Student: The target is a peptidase inhibitor I78 family protein from Stenotrophomonas: MTACATPPPGNGNTPPLAAPAEAGDYNCEKADLSEYKGQQSSPELLEQARRKANARHVRVVKPGMAVTMDYRIDRLTVMLDESGRIDSISCG
The starting nanobody is: EVQLVESGGGLVQAGESLRLSCAASGSITDDNDMGWYRQPPGKQREGVAAIYSSGRILYAESVKGRFAISKANAKNTVYLQMNSLRPEDTAVYYCKVTQNGINYWGQGTQVTVSS

Predicted structure:
């Protein structure tokens, strides 16, 4: 038996985990997010979208909220309509 | 696949105006968001203006009152009217179209504002 048959928890030669270091760079510009427009927003749906997009953060913008115009490839921006449905969802 | 062609950039003096155009073609639908971003020399790309399919319009604080975004849906074209230009508006301006959550970028057009 090699010493590596039971990998330790944590870093090093451990097989990839959900930890950010094994997932590579967050970059949400390649994701197809077509399924989300029109759906009622919820924490569960937004987390699903974040994972699908490979985004680190989700920014939710409600009607009337001030929005910074910075551009981030690790952030998913979700614009909601007055009823809380997703009006626009994209990387940025 | 969506293709974008920007035009209208150039060299102008402070206080002058320019109008940028971005024509989208390919598999474009009417249900898209369009916007303009810019990258000043040595800085990160920043948002300038956006017009969403819902009709919502956003502007960066530094350009409000000077820039106006508009969209001609029949032509799948977004415009940026840039008035009262300042040297700090110098940047490469990029068109962005978002359709089905996918961002498409133009090649960029240079805007240079001299004092």
């Amino acid at each position: 038996m090699t010493a590596c048959a039971t990998p330790p928890p944590g870093n090093g030669n451990t097989p990839p985990l959900a930890a950010p270091a094994e997932a590579g760079d967050y970059n949400c510009e390649k994701a197809d997010l077509s399924e989300y427009k029109g759906q009622q927003s919820s924490p569960e749906l937004l987390e699903q979208a974040r994972r699908k997009a490979n985004a680190r953060h989700v920014r939710v913008v409600k009607p009337g909220m001030a929005v910074t115009m910075d551009y981030r490839i690790d952030r998913l921006t979700v614009m909601l309509d007055e009823s809380g449905r997703i009006d626009s969802i994209s990387c940025g | 696949e969506v293709q974008l062609v920007e035009s209208g950039g150039g060299l102008v003096q402070a206080g002058e105006s320019l109008r940028l155009s971005c024509a989208a073609s390919g598999s474009i639908t009417d249900d898209n968001d369009m916007g303009w971003y810019r990258q000043p020399p040595g800085k990160q790309r920043e948002g300038v203006a956006a017009i969403y399919s819902s009709g919502r319009i956003l502007y960066a604080e530094s350009v409000k009152g000077r820039f106006a975004i508009s969209k001609a849906n029949a032509k799948n074209t977004v415009y940026l009217q840039m008035n009262s230009l300042r040297p700090e508006d110098t940047a490469v301006y990029y068109c962005k179209v978002t359709q089905n959550g996918i961002n498409y970028w133009g090649q960029g057009t240079q805007v240079t504002v001299s004092s």
Where do they meet?

Tutor: Numbering each chain sequentially, the binder's CDR3 lies by the target's 28–34 stretch and the strand ending at Cys91. CDR1 reaches the target's Lys37 and Ser88, CDR2 its Met79 and Asp87, and the framework its Met69 and Tyr71. All structures and binding changes here are computed, not measured.

Student: What happens to binding when the binder carries glycine 101 to asparagine?

Tutor: Predicted binding deteriorates sharply. This CDR3 glycine grazes the target's Ala31, Leu33, Ile89 and Ser90. The variant has no reliable placement, perhaps because a side chain crowds that spot.

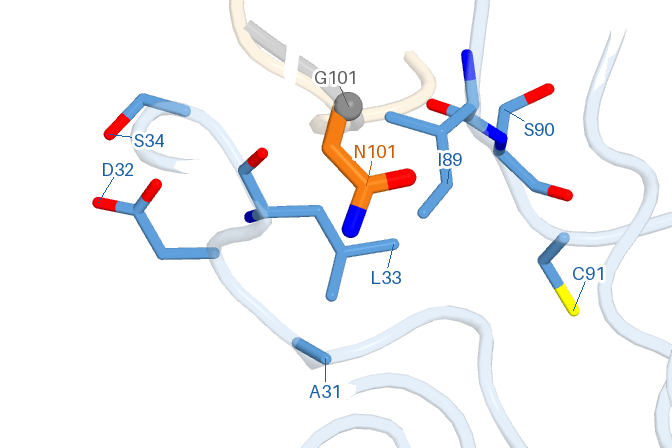
Glycine 101 to asparagine, overlaid on the parent's pose near target Ala31, Leu33 and Ile89, with old side chains gray, new ones orange and target residues blue. These views use one predicted model apiece and draw its polar contacts as dashes; the text follows the consensus of the predictions, so the two can differ.

Student: Against the parent sequence, our best so far, do tyrosine 52 to phenylalanine and serine 54 to aspartate improve binding?

Tutor: No, predicted binding declines. In CDR2, Tyr52 rests against target Met79 and Ser88, and Ser54 hydrogen-bonds to target Asp87. The new pose is uncertain. Facing aspartates may repel, but neither replacement is isolated.

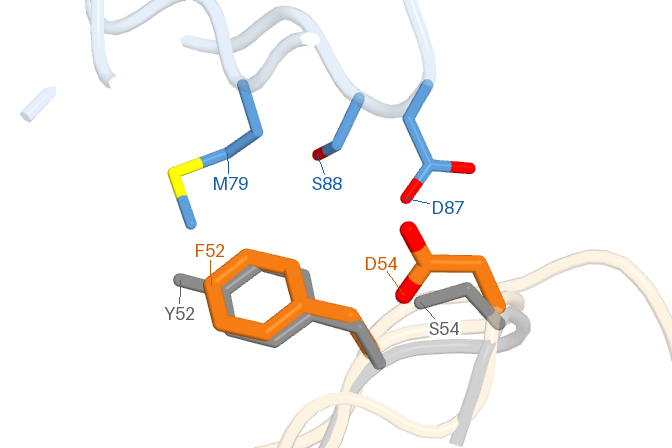
The replacements at 52 and 54, overlaid on the parent's pose near target Met79, Asp87 and Ser88.

Student: Does aspartate 31 to valine favour or disfavour binding?

Tutor: Neither, by prediction. CDR1 trades its salt bridge with target Lys37 for a faint touch, so that bridge seems dispensable here.

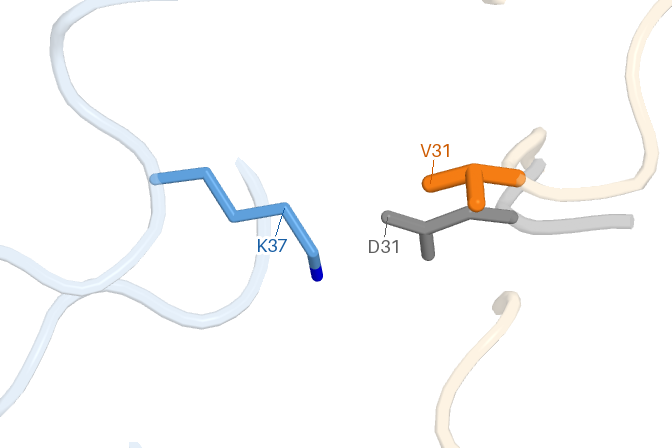
Aspartate 31 to valine beside target Lys37.

Student: Which way does binding move with leucine 58 to lysine and lysine 96 to proline?

Tutor: Steeply downward, as modelled, with no dependable pose. Leu58 in CDR2 skims target Val67 and Met79, and Lys96 in CDR3 skims target Tyr71 and Cys91. A charge may suit the greasy patch poorly, or proline may distort CDR3's base.

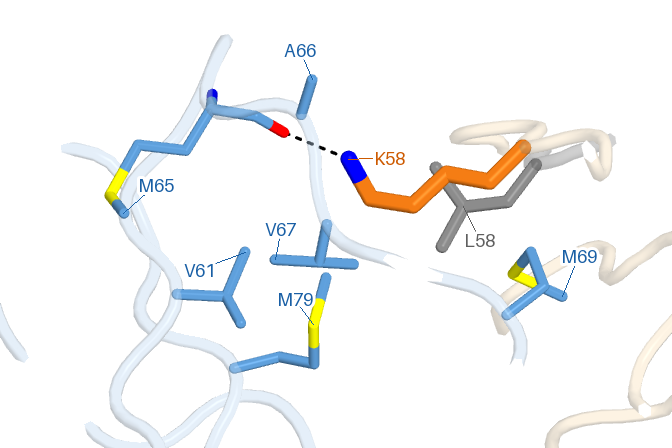
Leucine 58 to lysine near target Val67, Met69 and Met79.

Student: What happens with threonine 98 to glutamate and asparagine 100 to tyrosine?

Tutor: Binding probably deteriorates, according to the predictions. In the parent's CDR3, Thr98 touches target Ser90, while Asn100 meets target Ser34 and bonds backbone to backbone with Leu33. The variant's pose is too uncertain to show why.

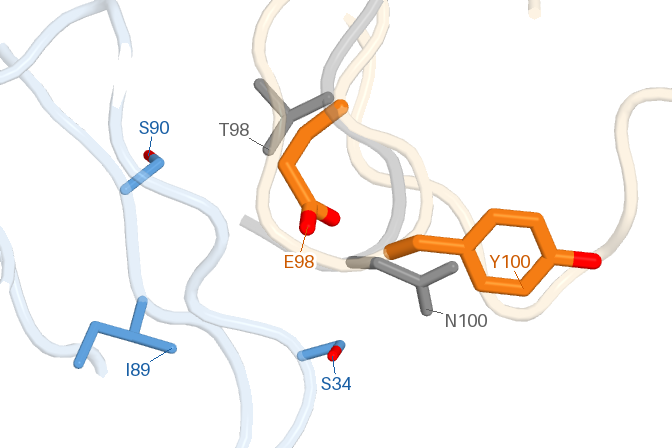
The replacements at 98 and 100, overlaid on the parent's pose near target Ser34, Ile89 and Ser90.

Student: Does binding improve with lysine 96 to arginine, asparagine 100 to tryptophan and asparagine 103 to serine?

Tutor: Yes, predicted binding improves, and this becomes the parent sequence. Arg96 gains a salt bridge to target Glu29 and a bond to Cys91's backbone. Trp100 keeps the backbone bond and spreads its large ring across target Ser34, Lys37 and Ile86 through Ile89. Position 103 swaps bonds to target Tyr71 and Cys91 for one to Glu29. The binder's Gly101 also gains a backbone bond to target Ile89. No single replacement can claim the gain.

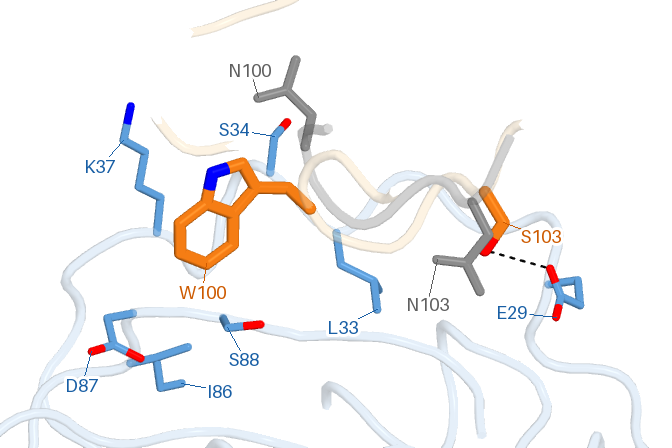
Asparagine 100 to tryptophan and asparagine 103 to serine, with target Glu29, Leu33, Lys37 and Asp87.

Student: Do tyrosine 52 to isoleucine and threonine 98 to asparagine favour binding?

Tutor: They are predicted to favour it, and both carry forward. Ile52 meets target Met79 as tyrosine does. Asn98 keeps the contact with target Ser90 and adds a hydrogen bond to Ile89's backbone, plausibly securing CDR3 along the strand, although Arg96 loses its salt bridge.

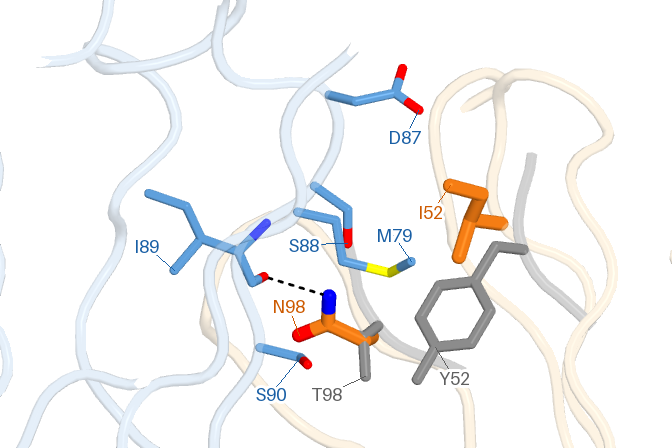
Tyrosine 52 to isoleucine and threonine 98 to asparagine, with target Met79, Ile89 and Ser90.

Student: For serine 103 to methionine, what is the direction of change?

Tutor: None is predicted, so serine stays. Both form a backbone bond with target Glu29. Methionine also reaches target Ser90 and Cys91, without evident benefit.

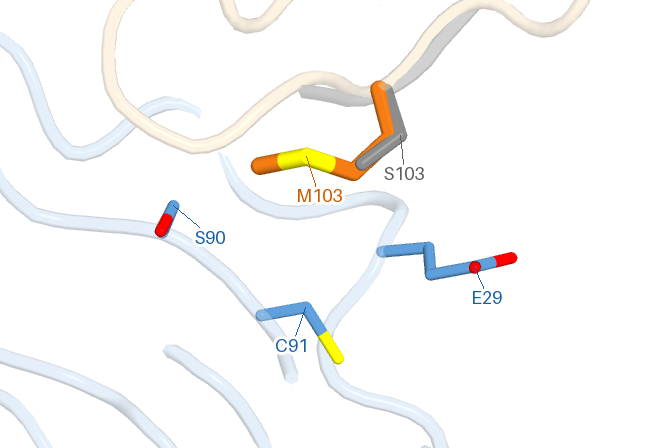
Serine 103 to methionine beside target Glu29, Ser90 and Cys91.

Student: What happens with serine 53 to arginine?

Tutor: Predicted binding improves, giving a new parent sequence. Serine in this CDR2 position hardly reaches target Asp87. Arginine lies against it, forms a salt bridge and bonds to its backbone, apparently outweighing the like charge of nearby target Lys37.

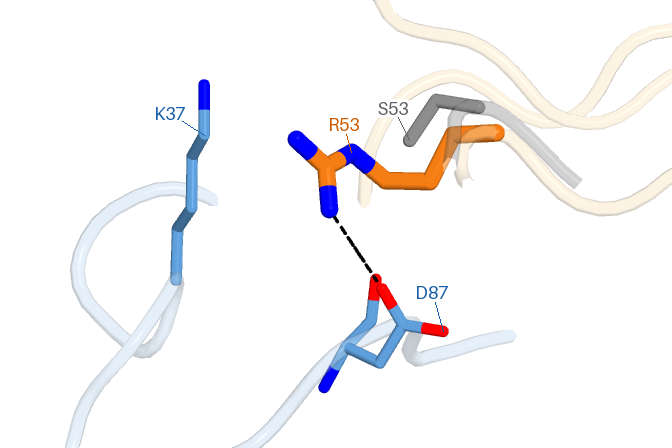
Serine 53 to arginine with target Lys37 and Asp87.

Student: Do aspartate 30 to serine and isoleucine 52 to tyrosine improve on that parent?

Tutor: No, predicted binding is on a par. Position 30 in CDR1 has no lasting target contact either way, and both residues at 52 touch target Met79.

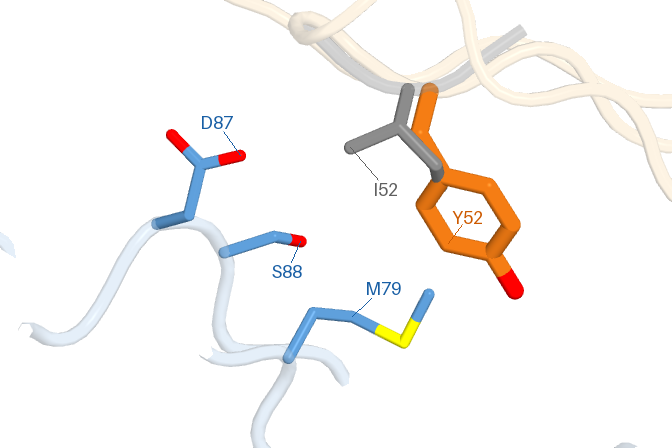
Isoleucine 52 to tyrosine near target Met79, Asp87 and Ser88.

Student: Do aspartate 31 to tyrosine, glycine 101 to tyrosine and serine 103 to asparagine favour binding?

Tutor: They strongly disfavour it in the prediction, leaving no trustworthy pose. In the parent, these positions hold target Lys37, Ile89 and Glu29 respectively. I suspect the ring at 101, since asparagine alone there is so damaging.

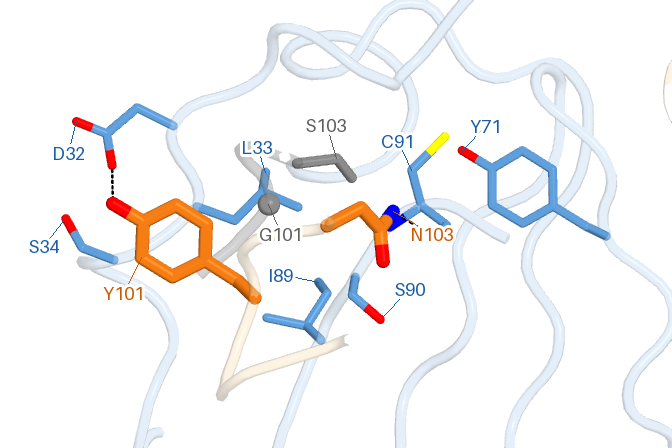
Glycine 101 to tyrosine and serine 103 to asparagine near target Leu33, Tyr71 and Ile89.

Student: Which direction follows from aspartate 31 to tyrosine, serine 54 to arginine and arginine 56 to tyrosine?

Tutor: Sharply downward, as computed. Arg54 turns a hydrogen bond with target Asp87 into a salt bridge, but neither tyrosine finds a steady partner. The bridge to target Lys37 goes, as does Arg56's hold on target Met79 and Leu80's backbone. Those losses may outweigh the new bridge.

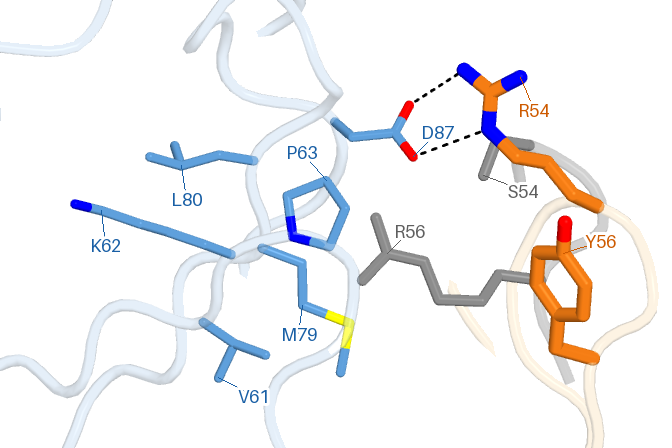
Serine 54 to arginine and arginine 56 to tyrosine, with target Met79, Leu80 and Asp87.

Student: What happens with isoleucine 52 to tyrosine alone?

Tutor: Predicted binding stays level. The contact with target Met79 persists, though the binder's Ser54 and Leu58 lose theirs. This suggests that Asn98, more than Ile52, drives their joint gain.

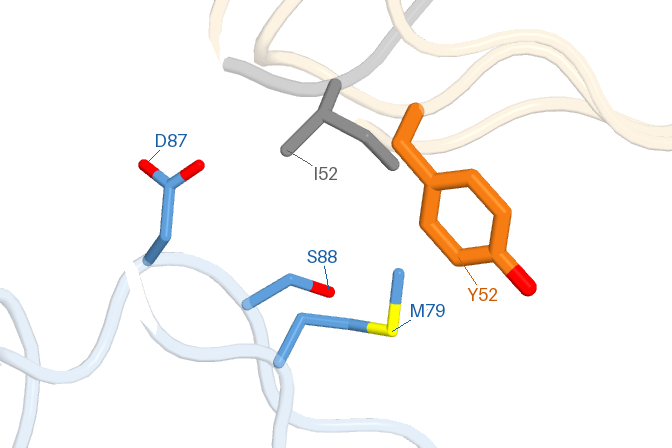
Isoleucine 52 to tyrosine beside target Met79.

Student: Does binding improve with serine 54 to alanine, arginine 96 to tyrosine and glycine 101 to leucine?

Tutor: No, predicted binding declines greatly, and the pose is unresolved. The parent's residues bond to target Asp87, Cys91 and Ile89 respectively. Alanine cannot supply serine's hydroxyl, and leucine may crowd 101, but the causes are inseparable.

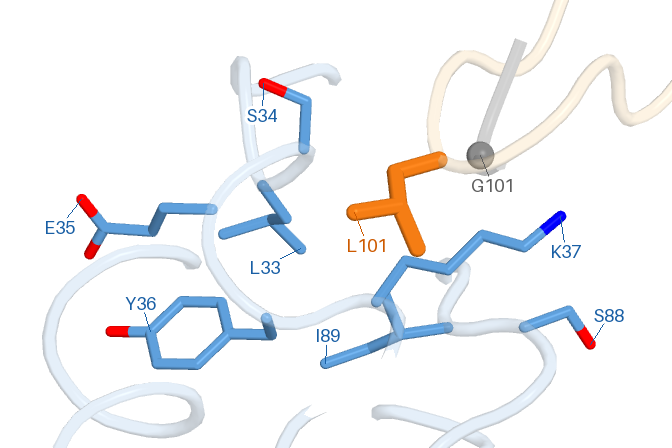
Glycine 101 to leucine near target Leu33, Ser34 and Ile89.

Student: Do serine 54 to methionine and glycine 101 to aspartate favour binding?

Tutor: They are predicted to disfavour it heavily, with no credible pose. Methionine removes the hydroxyl facing target Asp87, and aspartate may force a charge between target Leu33 and Ile89.

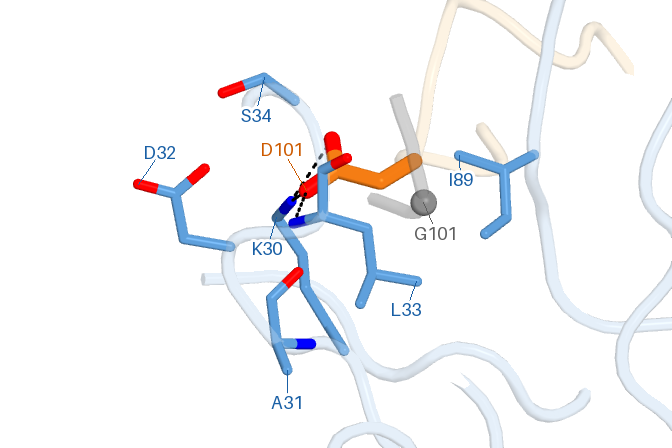
Glycine 101 to aspartate near target Ala31, Leu33 and Ile89.

Student: Which way does binding go with aspartate 31 to glutamate, tyrosine 59 to serine and glycine 101 to leucine?

Tutor: Far downward, in the prediction. Glu31 keeps the bridge to target Lys37, and position 59 in CDR2 still only brushes target Met69. Leu101 pushes among target Cys28, Ala31, Leu33, Ala53 and Leu76, losing the backbone bond to Ile89. Its added contacts may reflect crowding rather than fit.

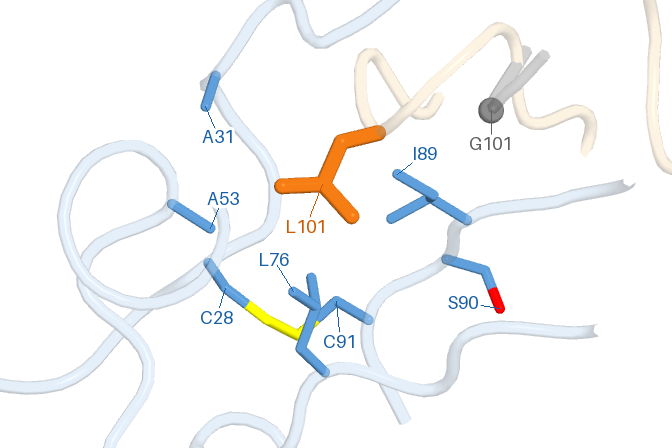
Glycine 101 to leucine among target Cys28, Ala31, Ala53, Leu76 and Ile89.

Student: What happens with leucine 58 to isoleucine, glycine 101 to serine and serine 103 to leucine?

Tutor: Predicted binding deteriorates. Ile58 keeps target Met79 but loses Met69. Ser101 retains the bond to target Ile89 and adds bonds to the Cys28 and Cys91 backbones, while Leu103 holds target Glu29 and touches Cys91. These contacts don't explain the decline, though even serine may be too large at 101.

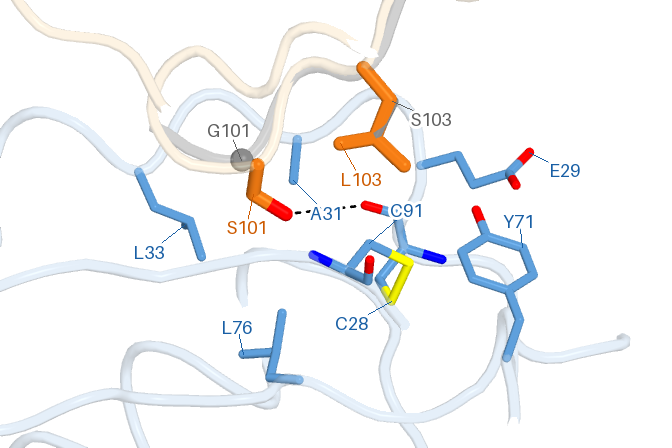
Glycine 101 to serine and serine 103 to leucine, with target Cys28, Glu29 and Cys91.

Student: Do arginine 96 to lysine and tryptophan 100 to asparagine improve on the parent?

Tutor: No, predicted binding is comparable. Lys96 keeps the bond to target Cys91. Asn100 gives up the ring's broad contact but retains the backbone bond to target Leu33 and hydrogen-bonds to Lys37. Tryptophan thus seems optional here.

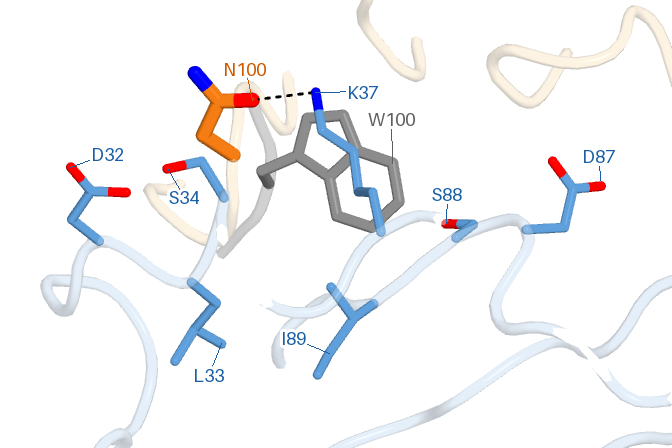
Tryptophan 100 to asparagine near target Leu33, Ser34 and Lys37.

Student: Do aspartate 33 to asparagine, arginine 56 to tyrosine and tryptophan 100 to aspartate favour binding?

Tutor: They strongly disfavour it, as modelled. Asn33 in CDR1 still bonds to target Ser88, and Asp100 trades the ring's contacts for a salt bridge with target Lys37. Tyr56 again loses target Met79 and Leu80, and Asn98's bond to target Ile89 disappears. Losing Arg56 is a recurring suspect, though never isolated.

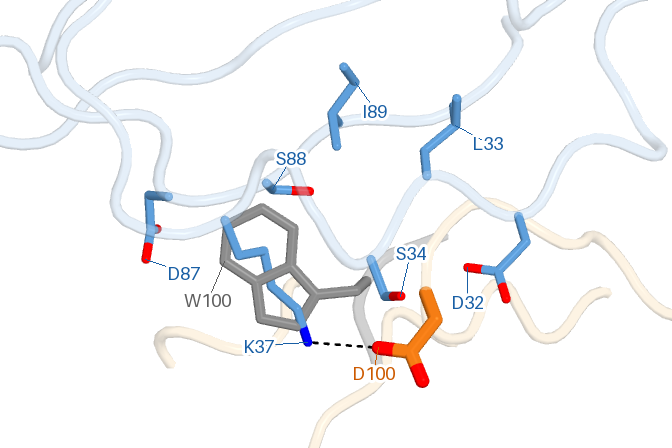
Tryptophan 100 to aspartate near target Leu33, Ser34 and Lys37.

Student: Which design is best overall?

Tutor: The one carrying Ile52, Arg53, Arg96, Asn98, Trp100 and Ser103. It has a confidently modelled interface and far better predicted binding than the start: EVQLVESGGGLVQAGESLRLSCAASGSITDDNDMGWYRQPPGKQREGVAAIIRSGRILYAESVKGRFAISKANAKNTVYLQMNSLRPEDTAVYYCRVNQWGISYWGQGTQVTVSS

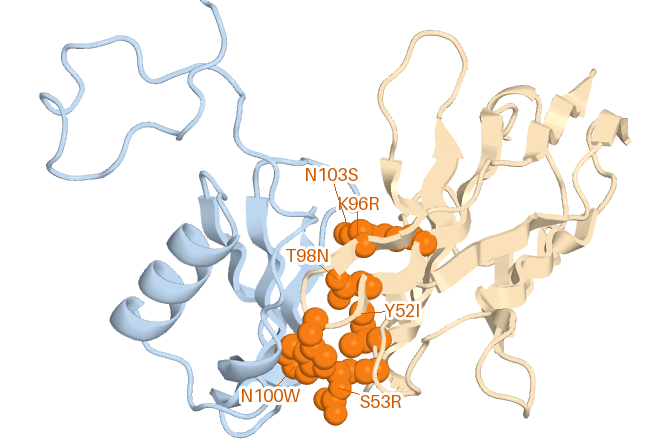
The final complex, with the target pale blue, the binder pale orange and side chains differing from the start as orange spheres.

Student: What does this target want from a binder?

Tutor: The predictions favour a CDR3 fastened to the target's backbone: Asn98 and Gly101 to Ile89, position 100 to Leu33, a basic residue at 96 to Cys91, and position 103 to Glu29. In CDR2 they favour Arg53 against target Asp87 and, less certainly, Ser54 beside it, Arg56 reaching target Leu80, and Leu58 over the target's methionines. The binder's framework contacts with target Met69 and Tyr71 persist but go untested.

There is latitude for isoleucine or tyrosine at binder position 52, tryptophan or asparagine at 100, and serine or methionine at 103. The predictions argue against any side chain at 101 and, more tentatively, against tyrosine at 56 or replacing Ser54.